# Interface substitutions in a minibinder against molybdenum cofactor guanylyltransferase

The target is molybdenum cofactor guanylyltransferase from Reinekea.

Target sequence: MAVSMTRAVLVLSGGQSRRMKQDKSQLIYKGQTLLNWQVDRFKEAGYRVICQLKDRYPGYLGPLAGIDAALNQHQAILHWVVTPVDMPKLPIELVAQLFHEGQRQKVPVAFDHAPLPLYLQNTAKVRDILTEWLQSKNGKRSVYALIEELGGHWMPATHAKQELNNINTPEEWQKVIAVE

Starting binder sequence: QSAFRIARKYLARLRKSKSLEEFVAIAKELFEALKNFSNGKDSKRAYTFLYYVLRLELEDALAMFRREEEEEERQ

Folding the sequences together gives this model.
């Protein structure tokens, strides 16, 4: 019973990457798929980890669809940190910081105006907004828009700016595995 | 890394504590164990992690202790 009943980490792994030309979650990192490596390291830090959920709507509608699926399937879990799979250097202590500040402030919290990683509460209001946007042909699709809609709070990343970089090209990926 | 493993072991014990006194005792053991891993950046990262996590764990524990105390008073 080392896992919190009220907190979960969502690892988002969906979507095409036009610059990478492949599914980043299946890249091999330290002997595992990147997805499995991320899941394992958050579990080792003591978090309940959710990933690979089927979206509630057909077609790929972006990262909000993955968030929507997680929040609707796990309505009893109030506190979420949403992480991108393509950020292998994301420090575990920043995930803890997001939970801490988000639970205190009760609004979305993220760093440096970057929409992920993100603290988000699983309230009926948030689920309703996601439903409205995802069901509408012209609904908003970005995580950034969700943060702004909910009056989110932006923190400075200060000493972790490089660790918050996404992997967007094969060249960036080669640098990550070469340093290891 | 090893500091993170120690933190996780003690966090599991903290979640099982049955009183504030037990919680505090376990937390003191945790910080004593971490003194042996003071080695710069990794220690700072582990302390930062614990700073954020322990506050939430204490709040969860206090809520649980208060509910149990209220139930005992009704009996």
């Amino acid at each position: 019973m080392a896992v919190s009943m009220t907190r979960a980490v969502l690892v988002l792994s969906g979507g095409q990457s036009r610059r990478m030309k492949q599914d980043k979650s299946q890249l091999i990192y330290k002997g595992q798929t990147l997805l499995n490596w991320q899941v394992d390291r958050f579990k080792e830090a003591g978090y309940r980890v959710i990933c690979q959920l089927k979206d509630r709507y057909p077609g790929y509608l972006g990262p909000l669809a993955g968030i929507d699926a997680a929040l609707n399937q796990h309505q009893a879990i109030l506190h979420w940190v949403v992480t991108p799979v393509d950020m292998p250097k994301l420090p575990i202590e920043l995930v803890a910081q997001l939970f801490h500040e988000g639970q205190r402030q009760k609004v979305p919290v993220a760093f440096d105006h970057a929409p992920l990683p993100l603290y988000l509460q699983n309230t009926a209001k948030v689920r309703d907004i996601l439903t409205e946007w995802l069901q509408s042909k012209n609904g908003k699709r970005s995580v950034y828009a969700l943060i702004e809609e909910l009056g989110g709070h932006w923190m400075p990343a200060t000493h972790a700016k490089q660790e918050l970089n996404n992997i967007n090209t094969p060249e960036e990926w080669q640098k990550v595995i070469a340093v290891e | 890394q090893s500091a993170f493993r120690i933190a996780r072991k003690y966090l599991a014990r903290l979640r099982k504590s049955k009183s504030l006194e037990e919680f505090v005792a376990i937390a003191k053991e945790l910080f004593e164990a971490l003194k042996n891993f003071s080695n710069g950046k990794d220690s700072k990262r582990a302390y930062t992690f614990l700073y954020y996590v322990l506050r939430l764990e204490l709040e969860d524990a206090l809520a649980m202790f208060r509910r149990e105390e209220e139930e005992e008073e009704r009996q």

All structures are computer models, and every effect on binding is predicted from them rather than measured.

## Round 1: R8E/T48P/V53D

The R8E/T48P/V53D mutant is predicted to bind the target less avidly than the starting design. Originally, Arg8 in binder helix 1 hydrogen-bonds to the backbone of target Glu44. In binder helix 3, Thr48 rests on target Glu93, and Val53 grazes target Tyr47 and Ala96.

The mutant cannot be placed reliably on the target, and each substitution is a plausible cause: glutamate brings negative charge toward an acidic residue, proline disrupts helices, and aspartate suits nonpolar surroundings poorly. The starting design remains the current lead.

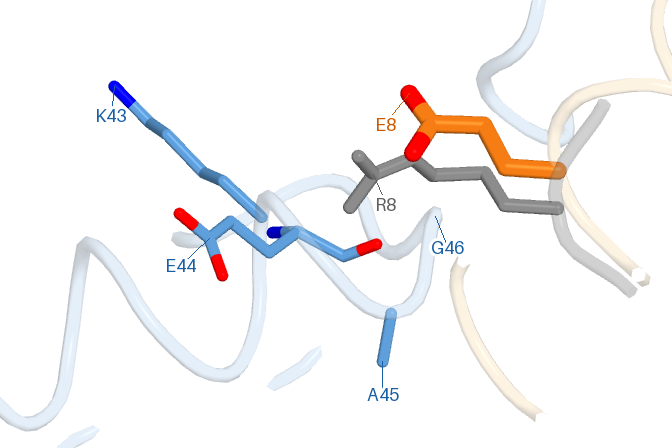
R8E laid onto the earlier pose, with the old side chain gray, the new one orange and target Lys43, Glu44, Ala45 and Gly46 blue. The close-ups each come from a single predicted structure, whose polar contacts are dashed; the description keeps to bonds found in a majority of the models.

## Round 2: R8E/R45G

Our model suggests that R8E/R45G hinders recognition of the target. In the current lead, binder Arg45 forms a salt bridge from helix 3 to target Glu93. Glycine cannot make that bridge, and R8E again reverses a charge beside target Glu44. No dependable bound arrangement emerges, the two effects cannot be separated, and neither substitution is kept.

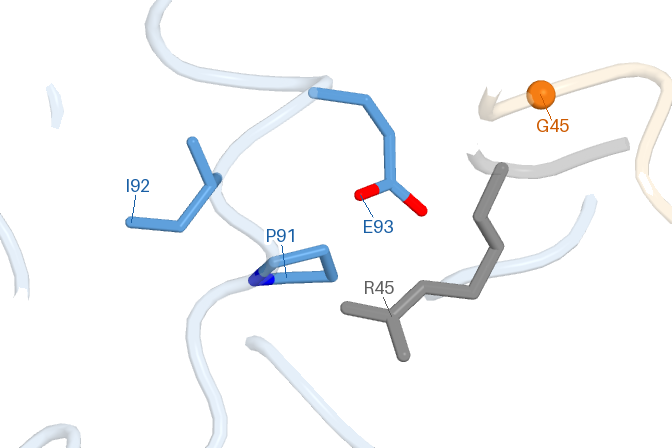
R45G laid onto the earlier pose, near target Pro91, Ile92 and Glu93.

## Round 3: K16A/L56V

Predicted affinity for the target improves after K16A/L56V. Binder position 16, in helix 1, makes no lasting target contact as lysine or alanine. In helix 3, Val56 meets the same target residues as Leu56 does: Arg7, Phe99, His100 and Gln103. The contacts do not explain the gain, although alanine may help by favoring a helix. Both substitutions carry forward.

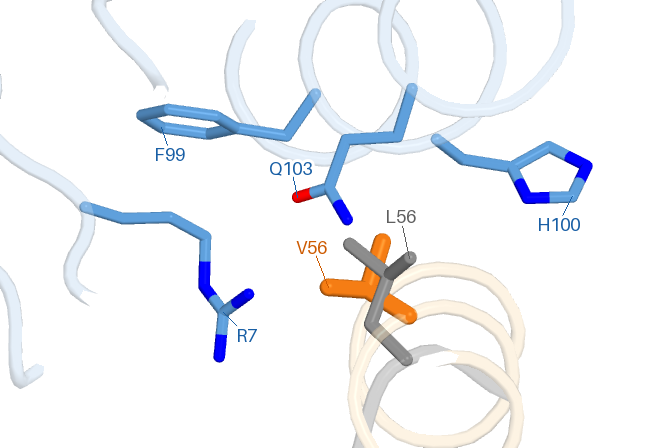
L56V among target Arg7, Phe99, His100 and Gln103.

## Round 4: A7V/R8I/A12K

The sequence containing A7V/R8I/A12K is expected to bind more tightly than the current lead. All three sites lie in binder helix 1. Arg8 lies against target Glu44 and Gly46, whereas Ile8 sits on target Ala45, a natural partner for a nonpolar side chain. Binder Lys12 newly brushes target Met1 and Ala2, while position 7 still has no stable contact.

The binder also shifts, losing a salt bridge from its Arg45 to target Glu163 and packing between its Phe49 and target Ala45. The gain cannot be assigned to one substitution, and all three are adopted.

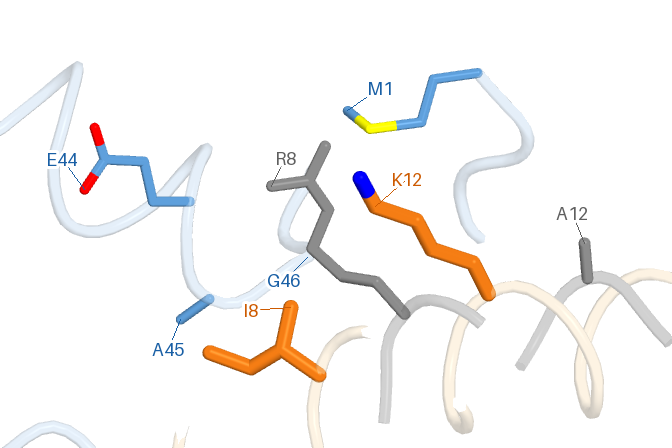
R8I and A12K with target Met1, Glu44, Ala45 and Gly46.

## Round 5: R45L/V56A

The R45L/V56A mutant is predicted to bind far less avidly than the current lead. Leucine cannot reproduce the salt bridge from binder Arg45 to target Glu93, and alanine offers less surface where binder Val56 meets target Arg7, His100 and Gln103. The model finds no convincing placement, perhaps because helix 3 is loosened at two separate points. The pair is discarded.

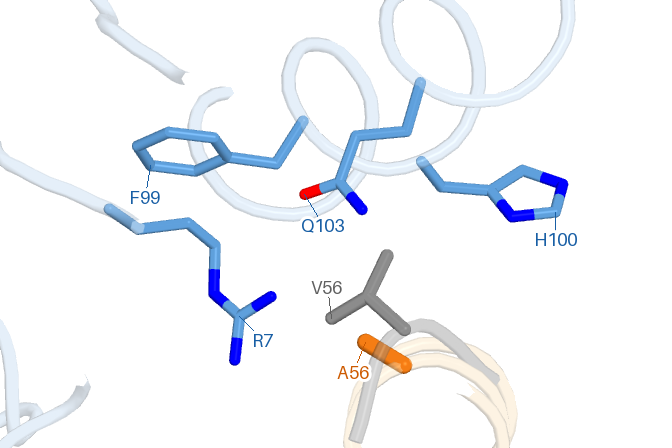
V56A laid onto the earlier pose, beside target Arg7, Phe99, His100 and Gln103.

## Round 6: T48F

Our model suggests that T48F impairs recognition of the target. Binder Thr48 and its replacement both lie against target Glu93, so the ring gains no new partner. A small polar side chain may suit this charged neighbor better than a bulky hydrophobic one. Threonine stays.

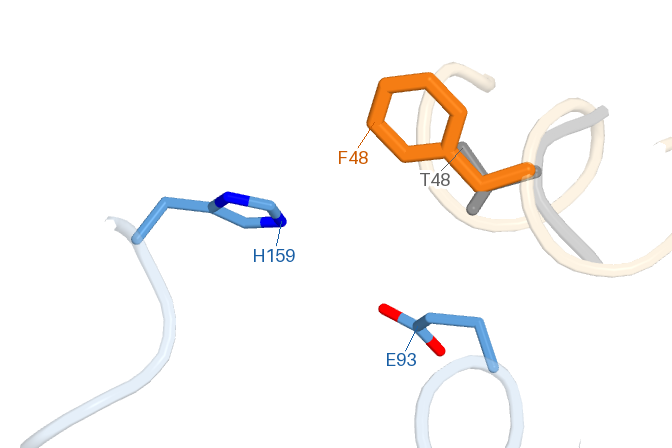
T48F with target Glu93 and His159.

## Round 7: V56L

Computed affinity rises after V56L, which restores the original residue. Binder Val56 touches target Arg7, His100 and Gln103, while Leu56 touches Phe99, His100 and Gln103. Binder Arg55 also loses its packing against target His100.

The longer side chain may help by reaching the hydrophobic Phe99, which valine no longer contacts in the shifted pose. The gain in round 3 could therefore reflect K16A, or a different preference in the earlier pose. Leu56 is carried forward.

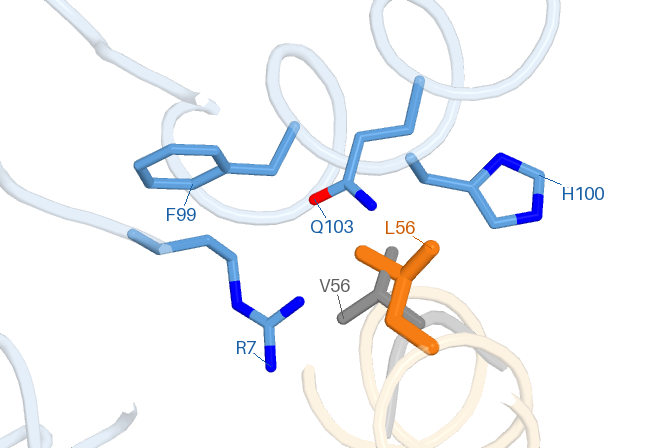
V56L among target Arg7, Phe99, His100 and Gln103.

## Round 8: N39P/R55A/E72R

The sequence containing N39P/R55A/E72R is modelled as binding more tightly than the current lead. Arg55, in binder helix 3, presses against target Arg104, bringing like charges together, whereas Ala55 makes no persistent contact. Binder positions 39, in a loop, and 72, in helix 3, do not engage the target before or after. Relief of repulsion is a reasonable explanation, but R55A is not tested alone. All three join the current lead.

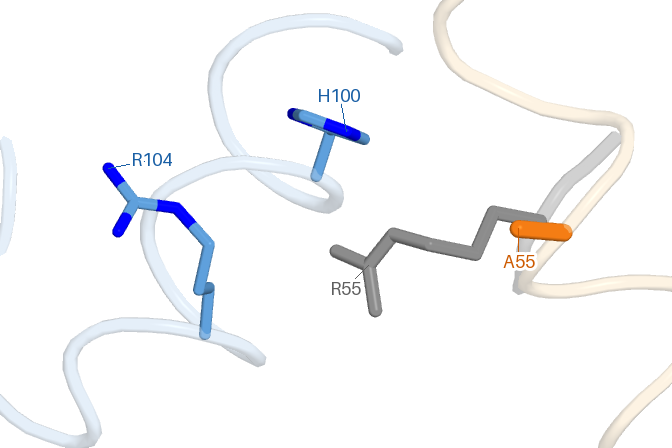
R55A near target His100 and Arg104.

## Round 9: L11I/Y51K/Y52H

The L11I/Y51K/Y52H mutant is expected to bind much less avidly than the current lead. Binder His52 keeps the packing of Tyr52 against target Ala96, Gln97 and His100 and adds a hydrogen bond to His100. Binder Lys51 loses the light touch of Tyr51 on that histidine, and position 11 has no steady partner in either form.

Elsewhere, binder Ala55 and Leu56 gain packing against target His100, binder Arg15 moves from target Val3 to Ala2, and binder Asp60 loses a hydrogen bond to target Ser4. These mixed changes do not clearly account for so large a decline. The variant is dropped.

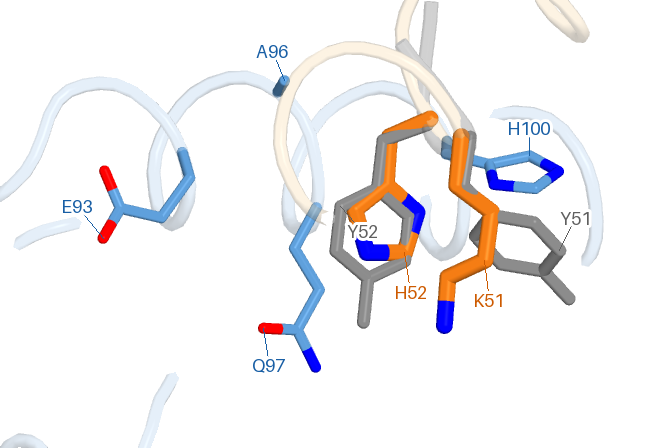
Y52H and Y51K with target Glu93, Ala96, Gln97 and His100.

## Round 10: I8Y

Our model suggests that I8Y enhances recognition of the target. Binder Ile8 contacts only target Ala45, while Tyr8 covers both Glu44 and Ala45. The broad ring probably fits the end of this target helix better, outweighing the lost contact between binder Arg15 and target Val3. Tyr8 is retained.

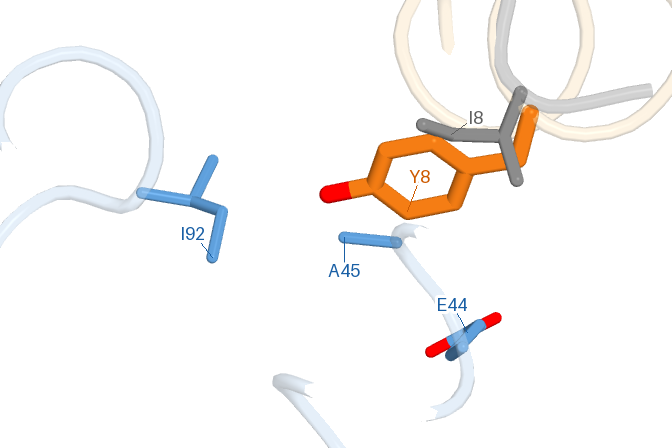
I8Y beside target Glu44, Ala45 and Ile92.

## Round 11: Y8I/L58A

Predicted affinity falls sharply after Y8I/L58A. Binder Ile8 keeps target Ala45 but gives up Glu44, and a new hydrogen bond from binder Asp60 to target Thr6 does not compensate. Position 58, in binder helix 3, has no regular target contact with either side chain. Because the loss exceeds the gain in round 10, L58A probably adds a cost, perhaps within the binder's own fold. The current lead is unchanged.

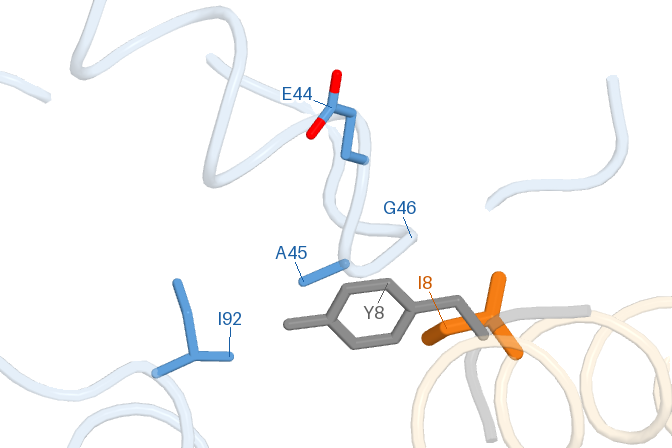
Y8I with target Glu44, Ala45, Gly46 and Ile92.

## Round 12: Y8I/L11I/Y52H

The sequence containing Y8I/L11I/Y52H is predicted to bind more loosely than the current lead. Here binder Ile8 reaches both target Glu44 and Ala45, but Ile11 loses the faint contact of Leu11 with Ala45. Binder His52 again preserves its packing and hydrogen-bonds to target His100, against which binder Tyr51 and Ala55 also settle. Binder Arg15 trades target Gly46 for Val3.

Loss of the Tyr8 ring could explain the decline. This variant differs from that of round 9 only in retaining Tyr51, and its milder setback suggests that Y51K is costly. None of the substitutions is kept.

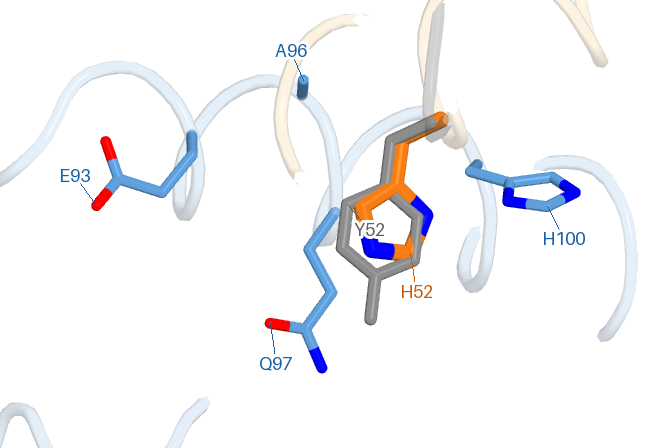
Y52H beside target Glu93, Ala96, Gln97 and His100.

## Round 13: R45N/T48N/L56S

The R45N/T48N/L56S mutant is expected to bind far less avidly than the current lead. Binder Arg45 and Thr48 both contact target Glu93, and neutral asparagine cannot replace the arginine's salt bridge. Small, polar serine is a poor substitute for binder Leu56 against target Arg7, Phe99 and Gln103. As in round 5, which also alters positions 45 and 56, the binder's placement becomes uncertain. The variant is set aside.

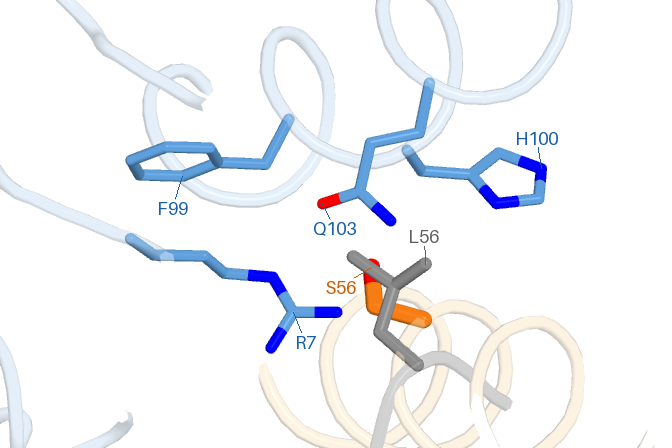
L56S with target Arg7, Phe99, His100 and Gln103.

## Round 14: R45H/Y52W/L56M

Our model suggests that R45H/Y52W/L56M weakens recognition of the target. Binder His45 still contacts target Glu93, but a hydrogen bond replaces the salt bridge. Binder Trp52 has the same partners as tyrosine. Binder Met56 keeps target Phe99 and gains His100 while losing Arg7 and Gln103.

The salt bridge from binder Glu57 to target Arg7 also disappears, as does the hydrogen bond from binder Arg15 to the backbone of target Gly46. Poorer charge pairing may contribute, though no substitution is isolated. The current lead stands.

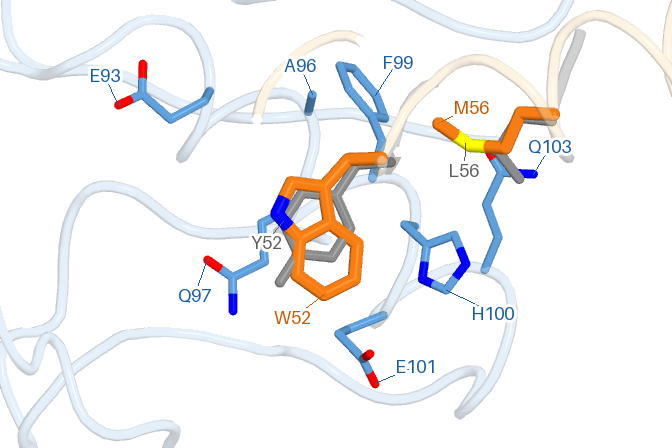
Y52W and L56M with target residues including Ala96, Gln97, Phe99, His100 and Gln103.

## Round 15: R15K

Computed affinity is essentially unchanged after R15K. In binder helix 1, Lys15 still rests on target Gly46 but lacks the arginine's hydrogen bond to its backbone. That bond apparently adds little when a long, positive side chain remains. The current lead keeps Arg15.

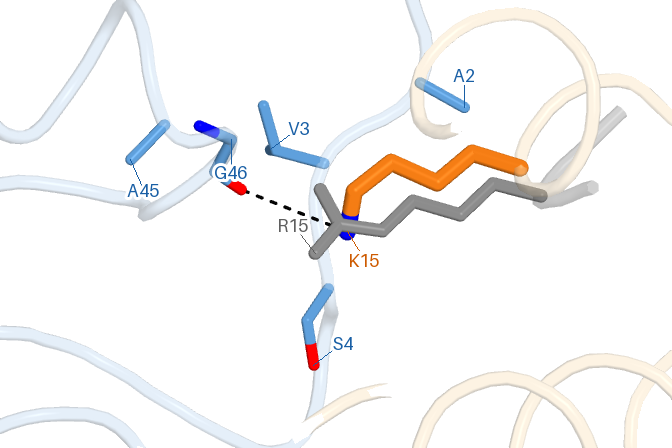
R15K near target Ala2, Val3, Ser4, Ala45 and Gly46.

## Final design and target preferences

The best design is the one from round 10. It carries A7V/R8Y/A12K/K16A/N39P/R55A/E72R, has a confidently modelled interface, and is predicted to bind far better than the starting design.

Final binder sequence: QSAFRIVYKYLKRLRASKSLEEFVAIAKELFEALKNFSPGKDSKRAYTFLYYVLALELEDALAMFRREEEERERQ

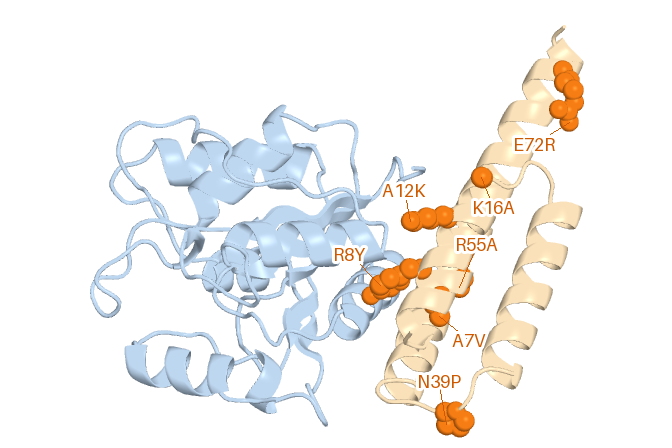
The final complex, with the target pale blue, the binder pale orange and side chains that differ from the start as orange spheres.

The predictions favor a binder whose helix 3 follows the target helix from Ile92 to Gln103. Beside target Glu93, they favor a positive Arg45 and a small, polar Thr48. Farther along, binder Tyr52 covers target Ala96, Gln97 and His100, and hydrophobic Leu56 reaches target Phe99. Binder Phe4 and Phe49 lie against target Ile92, and binder Glu57 and Asp60 pair with target Arg7, although these four positions are never varied. On binder helix 1, tyrosine is preferred to isoleucine at position 8, over target Glu44 and Ala45, while position 15 accepts arginine or lysine.

The predictions disfavor phenylalanine at binder position 48. With less certainty, since the evidence comes from combined substitutions, they also argue against negative charge at 8, positive charge at 51 or 55, loss of the charge at 45, very small side chains at 56, and shortening Leu58.